# Fitting a two-helix minibinder to a Schumannella DUF1851 protein

The starting design was a 72-residue minibinder with two helices joined by a short loop, and it could not be placed on its target with any confidence. That target was a DUF1851 domain-containing protein from Schumannella, possibly just one domain of it.

Target sequence: MPQIPDFVPAAPVPAATIERYRGRIPDPVLAVWQSQGFGDGVGGWLKVIDPDLTIERLGDALPAPGLIPLFATALADIVVWDEARQKSRVLLYRYGRVDPFATNFDLAIGDLSDPEALAEDWLWEPFPAVVARLGRPAYADAFMYVPLLALGGPESPDHLDTGDLLTHVQLITQLAGPLQYV

Starting binder: MDEEIDELKEELRELMEELREAMAANPDNADNEETRKLYKELFKLRAELNEAKEEFKAEEERDDDDGRRRRR

In silico complex, binder last:
Amino acid sequence: MPQIPDFVPAAPVPAATIERYRGRIPDPVLAVWQSQGFGDGVGGWLKVIDPDLTIERLGDALPAPGLIPLFATALADIVVWDEARQKSRVLLYRYGRVDPFATNFDLAIGDLSDPEALAEDWLWEPFPAVVARLGRPAYADAFMYVPLLALGGPESPDHLDTGDLLTHVQLITQLAGPLQYV
Amino acid sequence: MDEEIDELKEELRELMEELREAMAANPDNADNEETRKLYKELFKLRAELNEAKEEFKAEEERDDDDGRRRRR
Repeated sequence: MPQIPDFVPAAPVPAATIERYRGRIPDPVLAVWQSQGFGDGVGGWLKVIDPDLTIERLGDALPAPGLIPLFATALADIVVWDEARQKSRVLLYRYGRVDPFATNFDLAIGDLSDPEALAEDWLWEPFPAVVARLGRPAYADAFMYVPLLALGGPESPDHLDTGDLLTHVQLITQLAGPLQYV
Repeated sequence: MDEEIDELKEELRELMEELREAMAANPDNADNEETRKLYKELFKLRAELNEAKEEFKAEEERDDDDGRRRRR
């Protein structure tokens, strides 16, 4: 099973959480929970997040019921597992868009070591510049455009600022409206 | 505790409307310092509301447990 590179753990995943999600989420993600825990990797780009906390905090900022949040990026994108459809999506709050994501998480996690995959599949383009300027974000933090792209803000790494990830997602949703889930 | 949440919600609504009006008045100047200050105030207020909601939920859970125990 591939592991997330450059991982900094934040907390172990409780045994009760592992058992509650066993058989419900992709096996490679469960393996990451067991071997690495909640935390972030890829120089701070990718976070393994607590689905229960995320569901509780985000509420209606998640665009459909039954989504299991599994990862977040340093730009406050959220990768969710759609249990009913057995597919994943990435919630791109910065762009007001929901995109399809991988169904093979062994490959998705393995690709985190590939610079071309980070550029093309993860849309991480502004991250190297902003992390060089502001440092690796704390586990609970992300970079967010200020002002929001949806409100007319420029798409420049110089306009990214640090703040609490889940609070950013709530605020984007309030100001720009909910994502349309398809 | 309900009053604090209601006050924070009203303050948040007012600041969101102020931000929307500022952006409508000057949509091509996204690097407006006043707009950035309003957004940061909104972020702080949203975080305060989240904390107040979590504290209210924790108090309700404790009260429900006590009520169930007393009724046995």

All structures and binding changes described here were predicted by computation, not observed in experiments. At each step, a script applied one or more mutations to the best design so far, called the incumbent.

## The binder's loop and its flanking helices

Step 1 tried A30L, and due to this mutation the predicted interaction was undermined. Binder position 30 lay in the connecting loop, where leucine offered more hydrophobic surface than alanine. Neither version had a reliable placement, so no contacts could explain the loss, and the starting design remained the incumbent.

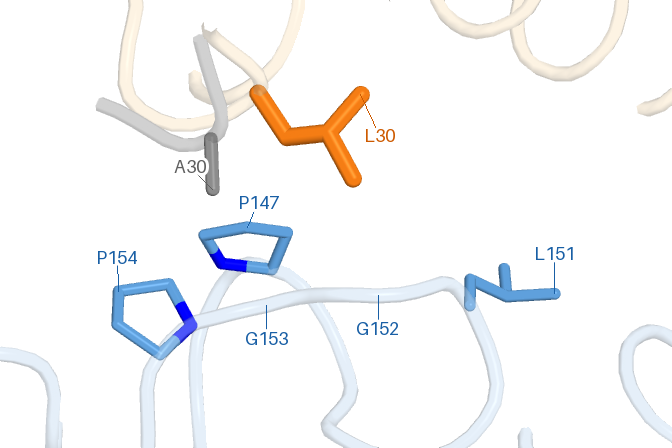
A30L near target Pro147, Leu151 and Gly152 to Pro154, with the old side chain gray, the new one orange and the target's residues blue. Here and below, any dashes link polar atoms that lie close in one sampled model; the text follows the consensus of the predictions, so the two can differ.

In step 2 of our computational screen, N32W was predicted to strengthen binding. With Asn32, at the start of helix 2, the binder's position had been uncertain. Trp32 lay against target Pro147, Gly153 and Pro154. Prolines and glycines offer good surfaces for a flat aromatic ring, so the tryptophan probably gave this end of the binder an anchor. This design became the incumbent.

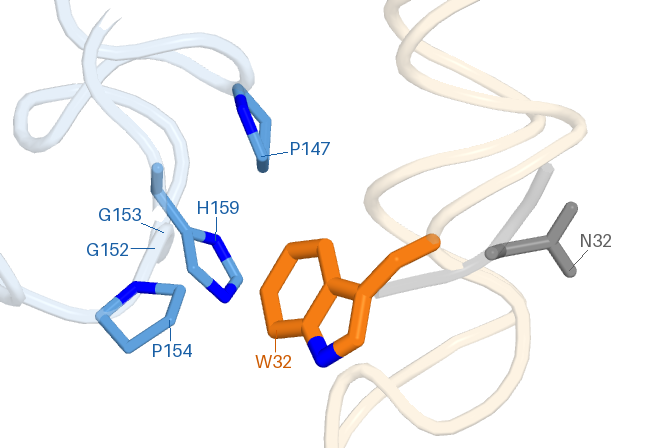
N32W beside target Pro147, Gly153, Pro154 and His159.

Swapping in M16R at step 3 produced a weaker predicted binder. Met16, on helix 1, had rested against target Gln174 and Leu175, whereas with Arg16 the complex could no longer be modelled reliably. A charged group was probably a poor substitute for methionine beside the target's leucine. Met16 stayed.

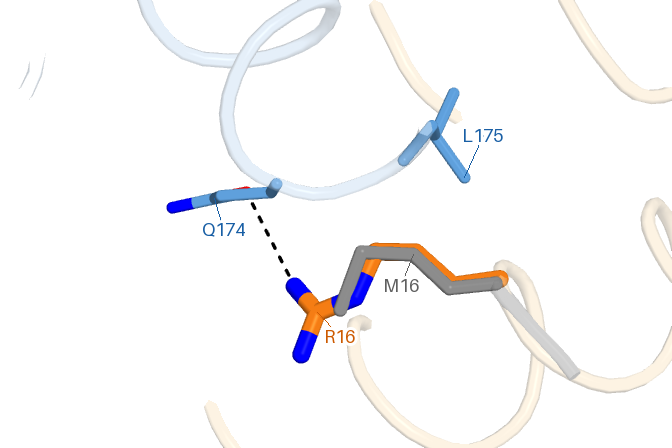
M16R beside target Gln174 and Leu175.

## Helix 2 against the target's helix and loops

Given R46Q in step 4, predicted binding rose sharply. Binder Arg46, midway along helix 2, had touched Thr167, Gln170 and Leu171 on a target helix and hydrogen-bonded to Gln174. Gln46 did the same, so the contacts alone did not explain the gain. Perhaps a compact, neutral amide was easier to accommodate among these uncharged residues than a long, charged side chain. The mutation was carried forward.

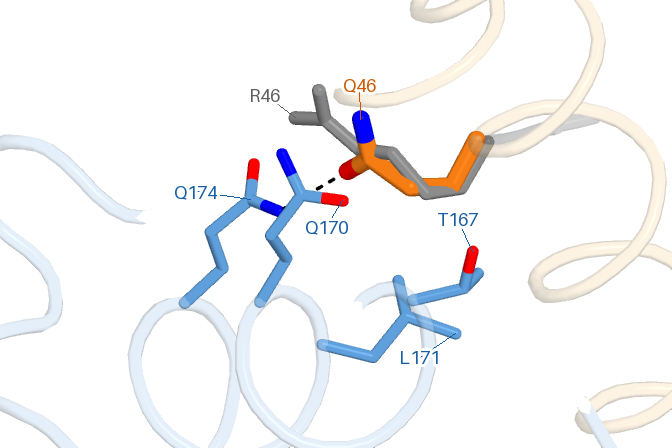
R46Q among target Thr167, Gln170, Leu171 and Gln174.

Step 5 combined E4R, R20V, Q46M and F56L, and due to this set the modelled interaction was weakened. Binder positions 4 and 56 had no persistent target contact before or after. On helix 1, Arg20 had hydrogen-bonded to the backbone of target Gln174, while Val20 only grazed Leu175. Met46 kept glutamine's packing but lost its hydrogen bond to Gln174.

Elsewhere, binder Leu19 reached target Leu151 and binder Tyr39 reached His168, while binder Leu42 left Leu175. The missing hydrogen bonds may have outweighed the new packing, though no single mutation could be blamed. The incumbent stood.

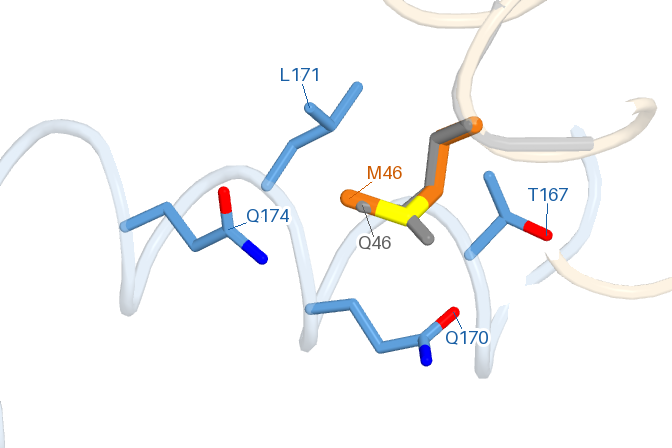
Q46M among target Thr167, Gln170, Leu171 and Gln174.

In step 6, R36H was predicted to leave binding about unchanged. Binder Arg36, early in helix 2, had lain against target Val146 and formed a salt bridge with Asp161. His36 kept the valine contact and met the aspartate with a hydrogen bond. A full positive charge therefore seemed dispensable here, but with no gain the incumbent kept Arg36.

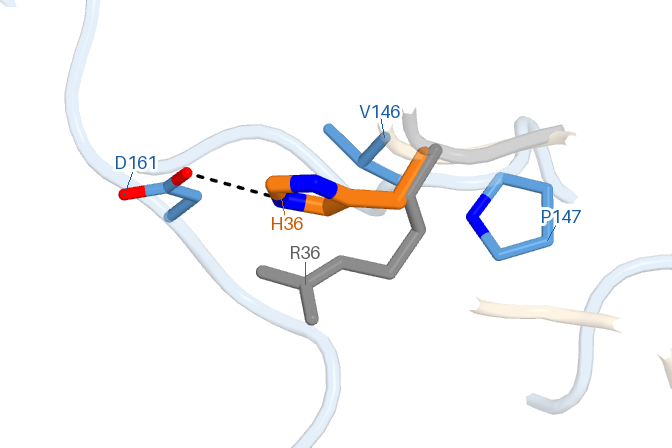
R36H beside target Val146, Pro147 and Asp161.

Swapping in Q46S at step 7 left a much weaker predicted binder. Ser46 still touched target Leu171, but it gave up glutamine's contacts with Thr167 and Gln170 and the hydrogen bond to Gln174. Although polar, serine was apparently too short to span the site, and Gln46 was retained.

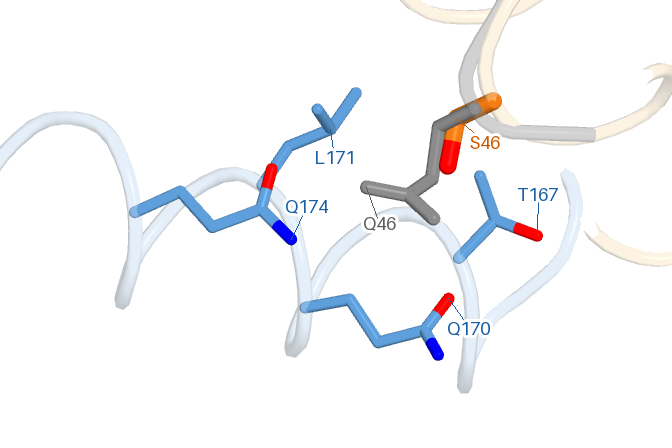
Q46S facing target Thr167, Gln170, Leu171 and Gln174.

With Q46D in step 8, computed binding dropped steeply. Gln46 had fitted along the target helix, but the Asp46 design had no dependable placement at all. Aspartate is shorter and negatively charged, and stripping water from its carboxylate beside target Leu171 would probably be costly. It was discarded.

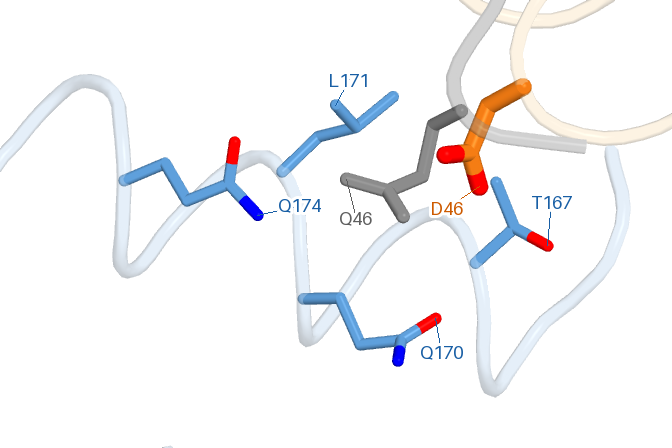
Q46D near target Thr167, Gln170, Leu171 and Gln174.

Step 9 brought together M16L, W32F, Y39A and Q46M, and the predicted interaction was severely undermined, with the binder's position becoming uncertain. In the incumbent, Met16 had met target Gln174 and Leu175, and Trp32 had covered Pro147, Gly153, Pro154 and His159. Tyr39, on helix 2, had nestled among target Val146, Leu148, Leu171 and Leu175 while hydrogen-bonding to His168.

Alanine could hardly fill that space, phenylalanine offered a smaller ring than tryptophan, leucine changed the shape at position 16, and methionine lacked the amide of Gln46. Any of these could have contributed, and none was kept.

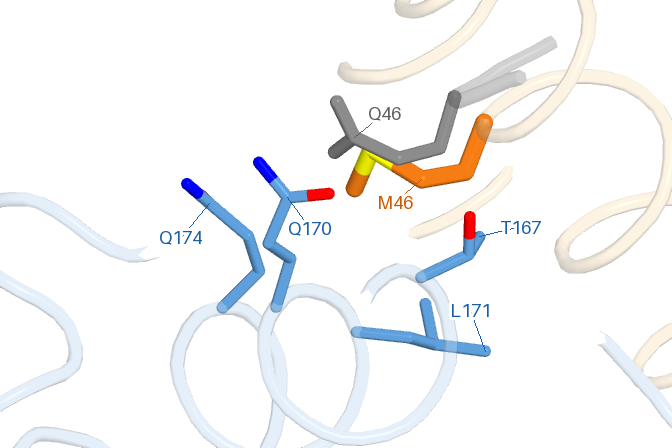
Q46M near target Thr167, Gln170, Leu171 and Gln174.

## The target's strand and adjoining helix

In step 10, the screen predicted that F43H would strengthen binding. Binder Phe43, on helix 2, had sat among target Met144, Gly163, Asp164, Thr167, His168 and Leu171. His43 kept all those neighbors and added a hydrogen bond to the backbone of Asp164, although binder Leu42 slipped away from Leu171. A smaller ring with polar nitrogens seemed to suit a pocket lined partly by backbone. This became the new incumbent.

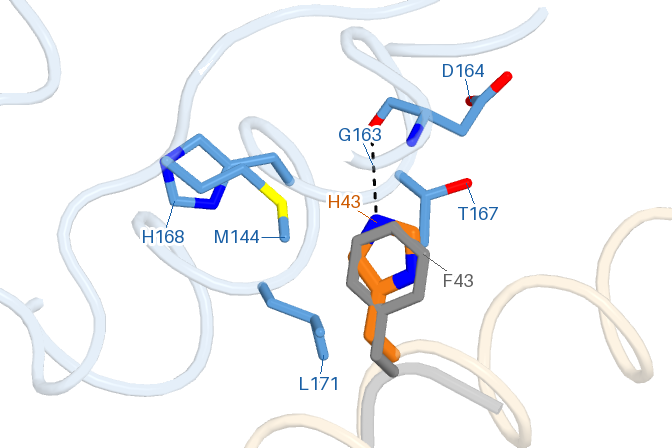
F43H among target Met144, Gly163, Asp164, Thr167, His168 and Leu171.

Swapping in K40R at step 11 gave a design expected to bind much like the incumbent. Lysine and arginine at this helix 2 position each formed a salt bridge with Asp161 on the target's strand. Either positive group appeared to do the job, and Lys40 stayed.

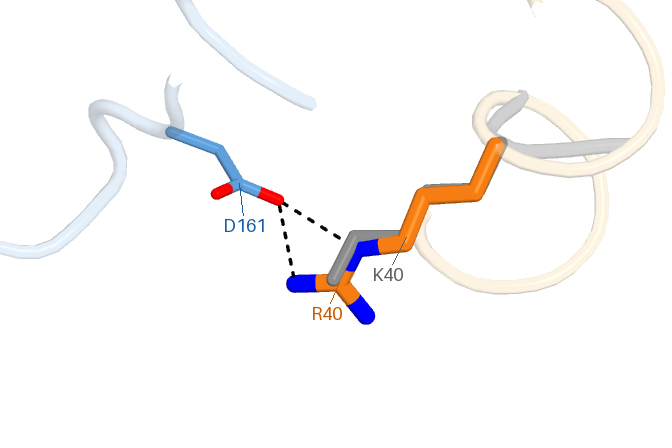
K40R beside target Asp161.

Given Q46L in step 12, predicted binding fell. Leu46 preserved the contacts with target Thr167, Gln170 and Leu171, and binder Leu42 regained Leu171, but the hydrogen bond to Gln174 disappeared. This suggested that hydrophobic bulk could do only part of glutamine's job, and the incumbent was unchanged.

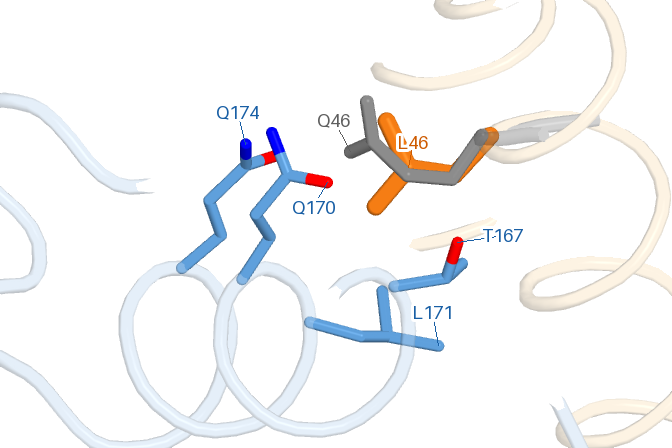
Q46L among target Thr167, Gln170, Leu171 and Gln174.

Step 13 introduced M23L, N29Q, Q46N and A47P, and due to these mutations the modelled interaction suffered heavily. No trustworthy placement remained. Previously, Met23 on helix 1 had leaned on target Pro147 and Leu151, Asn29 in the binder's loop had hydrogen-bonded to the backbone of Gly152, and binder Ala47 had just brushed Thr167.

Proline in the middle of helix 2 may have distorted it, and Asn46 had less reach than glutamine. The altered shapes at positions 23 and 29 could also have mattered. The whole set was dropped.

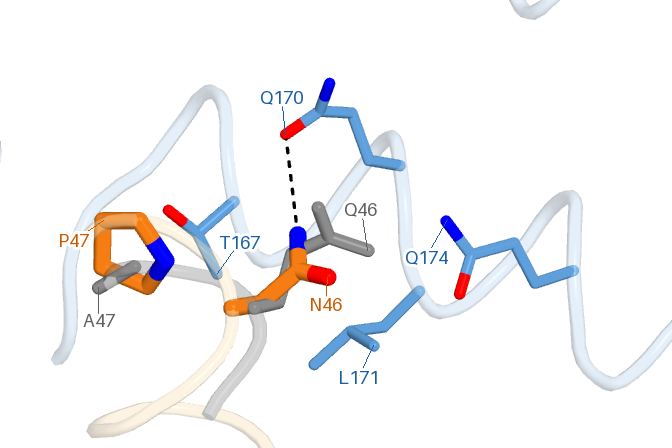
Q46N and A47P near target Thr167, Gln170, Leu171 and Gln174.

In step 14, K40L, H43Y, Q46H and K57R together were predicted to weaken binding greatly. Leu40 traded the salt bridge with target Asp161 for contact with Val146. Tyr43 kept the backbone hydrogen bond to Asp164 but lost His168 and Leu171. His46 reproduced glutamine's contacts, including the bond to Gln174, and binder Arg57 preserved lysine's salt bridge with target Glu56.

Binder Asn50 gained a hydrogen bond to Thr167 but left target Arg57, while binder Arg20 and Met23 parted from Leu175 and Pro147, respectively. The lost charge pair and looser packing were plausible causes, though they could not be separated. The incumbent held.

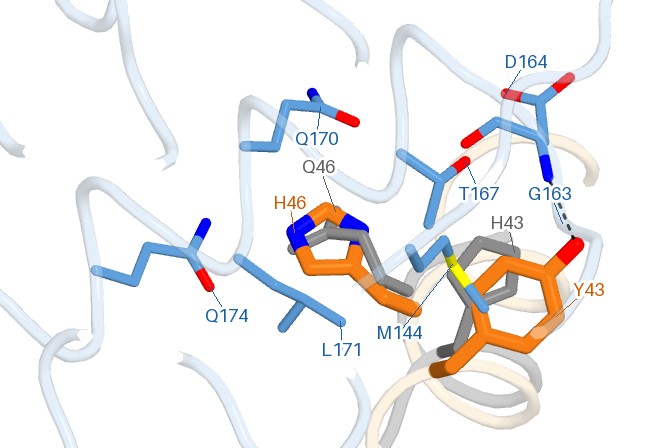
H43Y and Q46H beside target Met144, Gly163, Asp164, Thr167, Gln170, Leu171 and Gln174.

## The edges of the interface

Swapping in R20K, A47S, E54N and K57Y at step 15 left predicted binding close to the incumbent's. Lys20 still touched target Leu175 but lacked arginine's hydrogen bond to the Gln174 backbone, while Ser47 gained a hydrogen bond to Thr167. Farther along helix 2, Asn54 and Tyr57 gave up the salt bridges to target Arg57 and Glu56, respectively. Those outlying pairs may have been worth little, or gains may have offset losses. Nothing was carried forward.

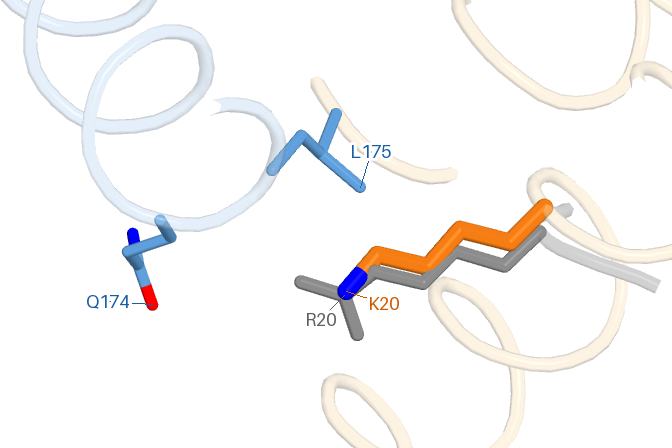
R20K beside target Gln174 and Leu175.

Given R20Y, T35P, R36H and K40R in step 16, predicted binding rose. Tyr20 kept the contact with target Leu175, added Leu151, and hydrogen-bonded to the backbone of Leu175 instead of Gln174. Pro35 settled against target Pro147, which threonine had only skimmed, and it sat near the start of helix 2, where proline is more easily tolerated.

His36 again replaced a salt bridge to Asp161 with a hydrogen bond. Arg40 kept its own salt bridge, lay closer along Asp161 and bonded to the backbone of target Thr162. Binder Leu19 and Leu42 also picked up Leu151 and Leu171, respectively. Because R36H and K40R had each been neutral alone, the new packing at positions 20 and 35 was a plausible source of the gain, but a joint effect remained possible. All four mutations were kept.

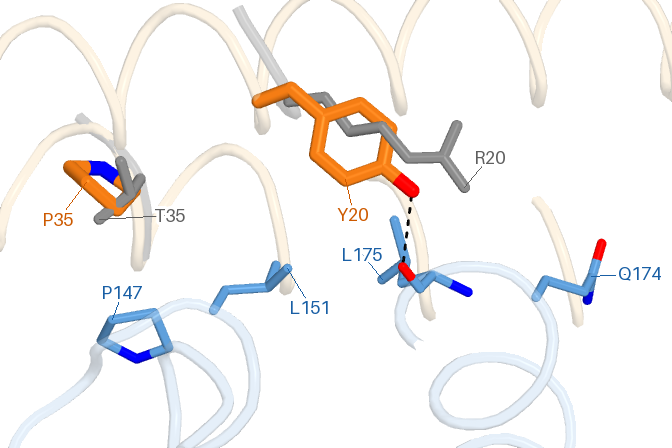
R20Y and T35P beside target Pro147, Leu151, Gln174 and Leu175.

## The whole interface

The best design overall came from step 16 and carried R20Y, N32W, T35P, R36H, K40R, F43H and R46Q. It had a confidently modelled interface and was predicted to bind far better than the start.

Final binder: MDEEIDELKEELRELMEELYEAMAANPDNADWEEPHKLYRELHKLQAELNEAKEEFKAEEERDDDDGRRRRR

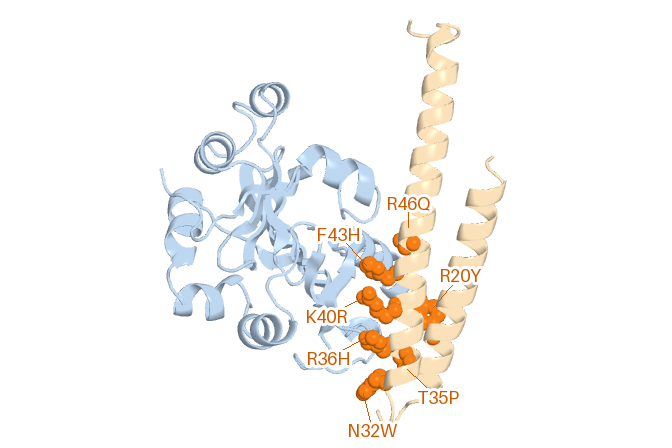
The final complex, with the target pale blue, the binder pale orange and the side chains that differ from the start shown as orange spheres.

The predictions favored a hydrophobic center with well-placed polar groups around it. Binder Met16, Leu19, Tyr20 and Met23 covered the patch around target Leu151 and Leu175, with Tyr39 and Leu42 continuing that surface from helix 2, though most were never tested singly. Position 32 favored a broad aromatic ring against the target's proline and glycine loops, with Pro35 packed nearby.

Among the polar positions, 43 favored histidine, which filled its pocket and bonded to the target's backbone. Target Asp161 accepted arginine or histidine at binder position 36 and lysine or arginine at 40. Position 46 favored glutamine, which is neutral, long enough to lie along the target helix and able to hydrogen-bond to Gln174.

The predictions argued against arginine at 16 and against short, charged or purely hydrophobic side chains at 46. More tentatively, since these mutations came in groups, they also discouraged removing the ring of Tyr39, losing the charge at 40, enlarging His43 to tyrosine or placing proline in the middle of helix 2.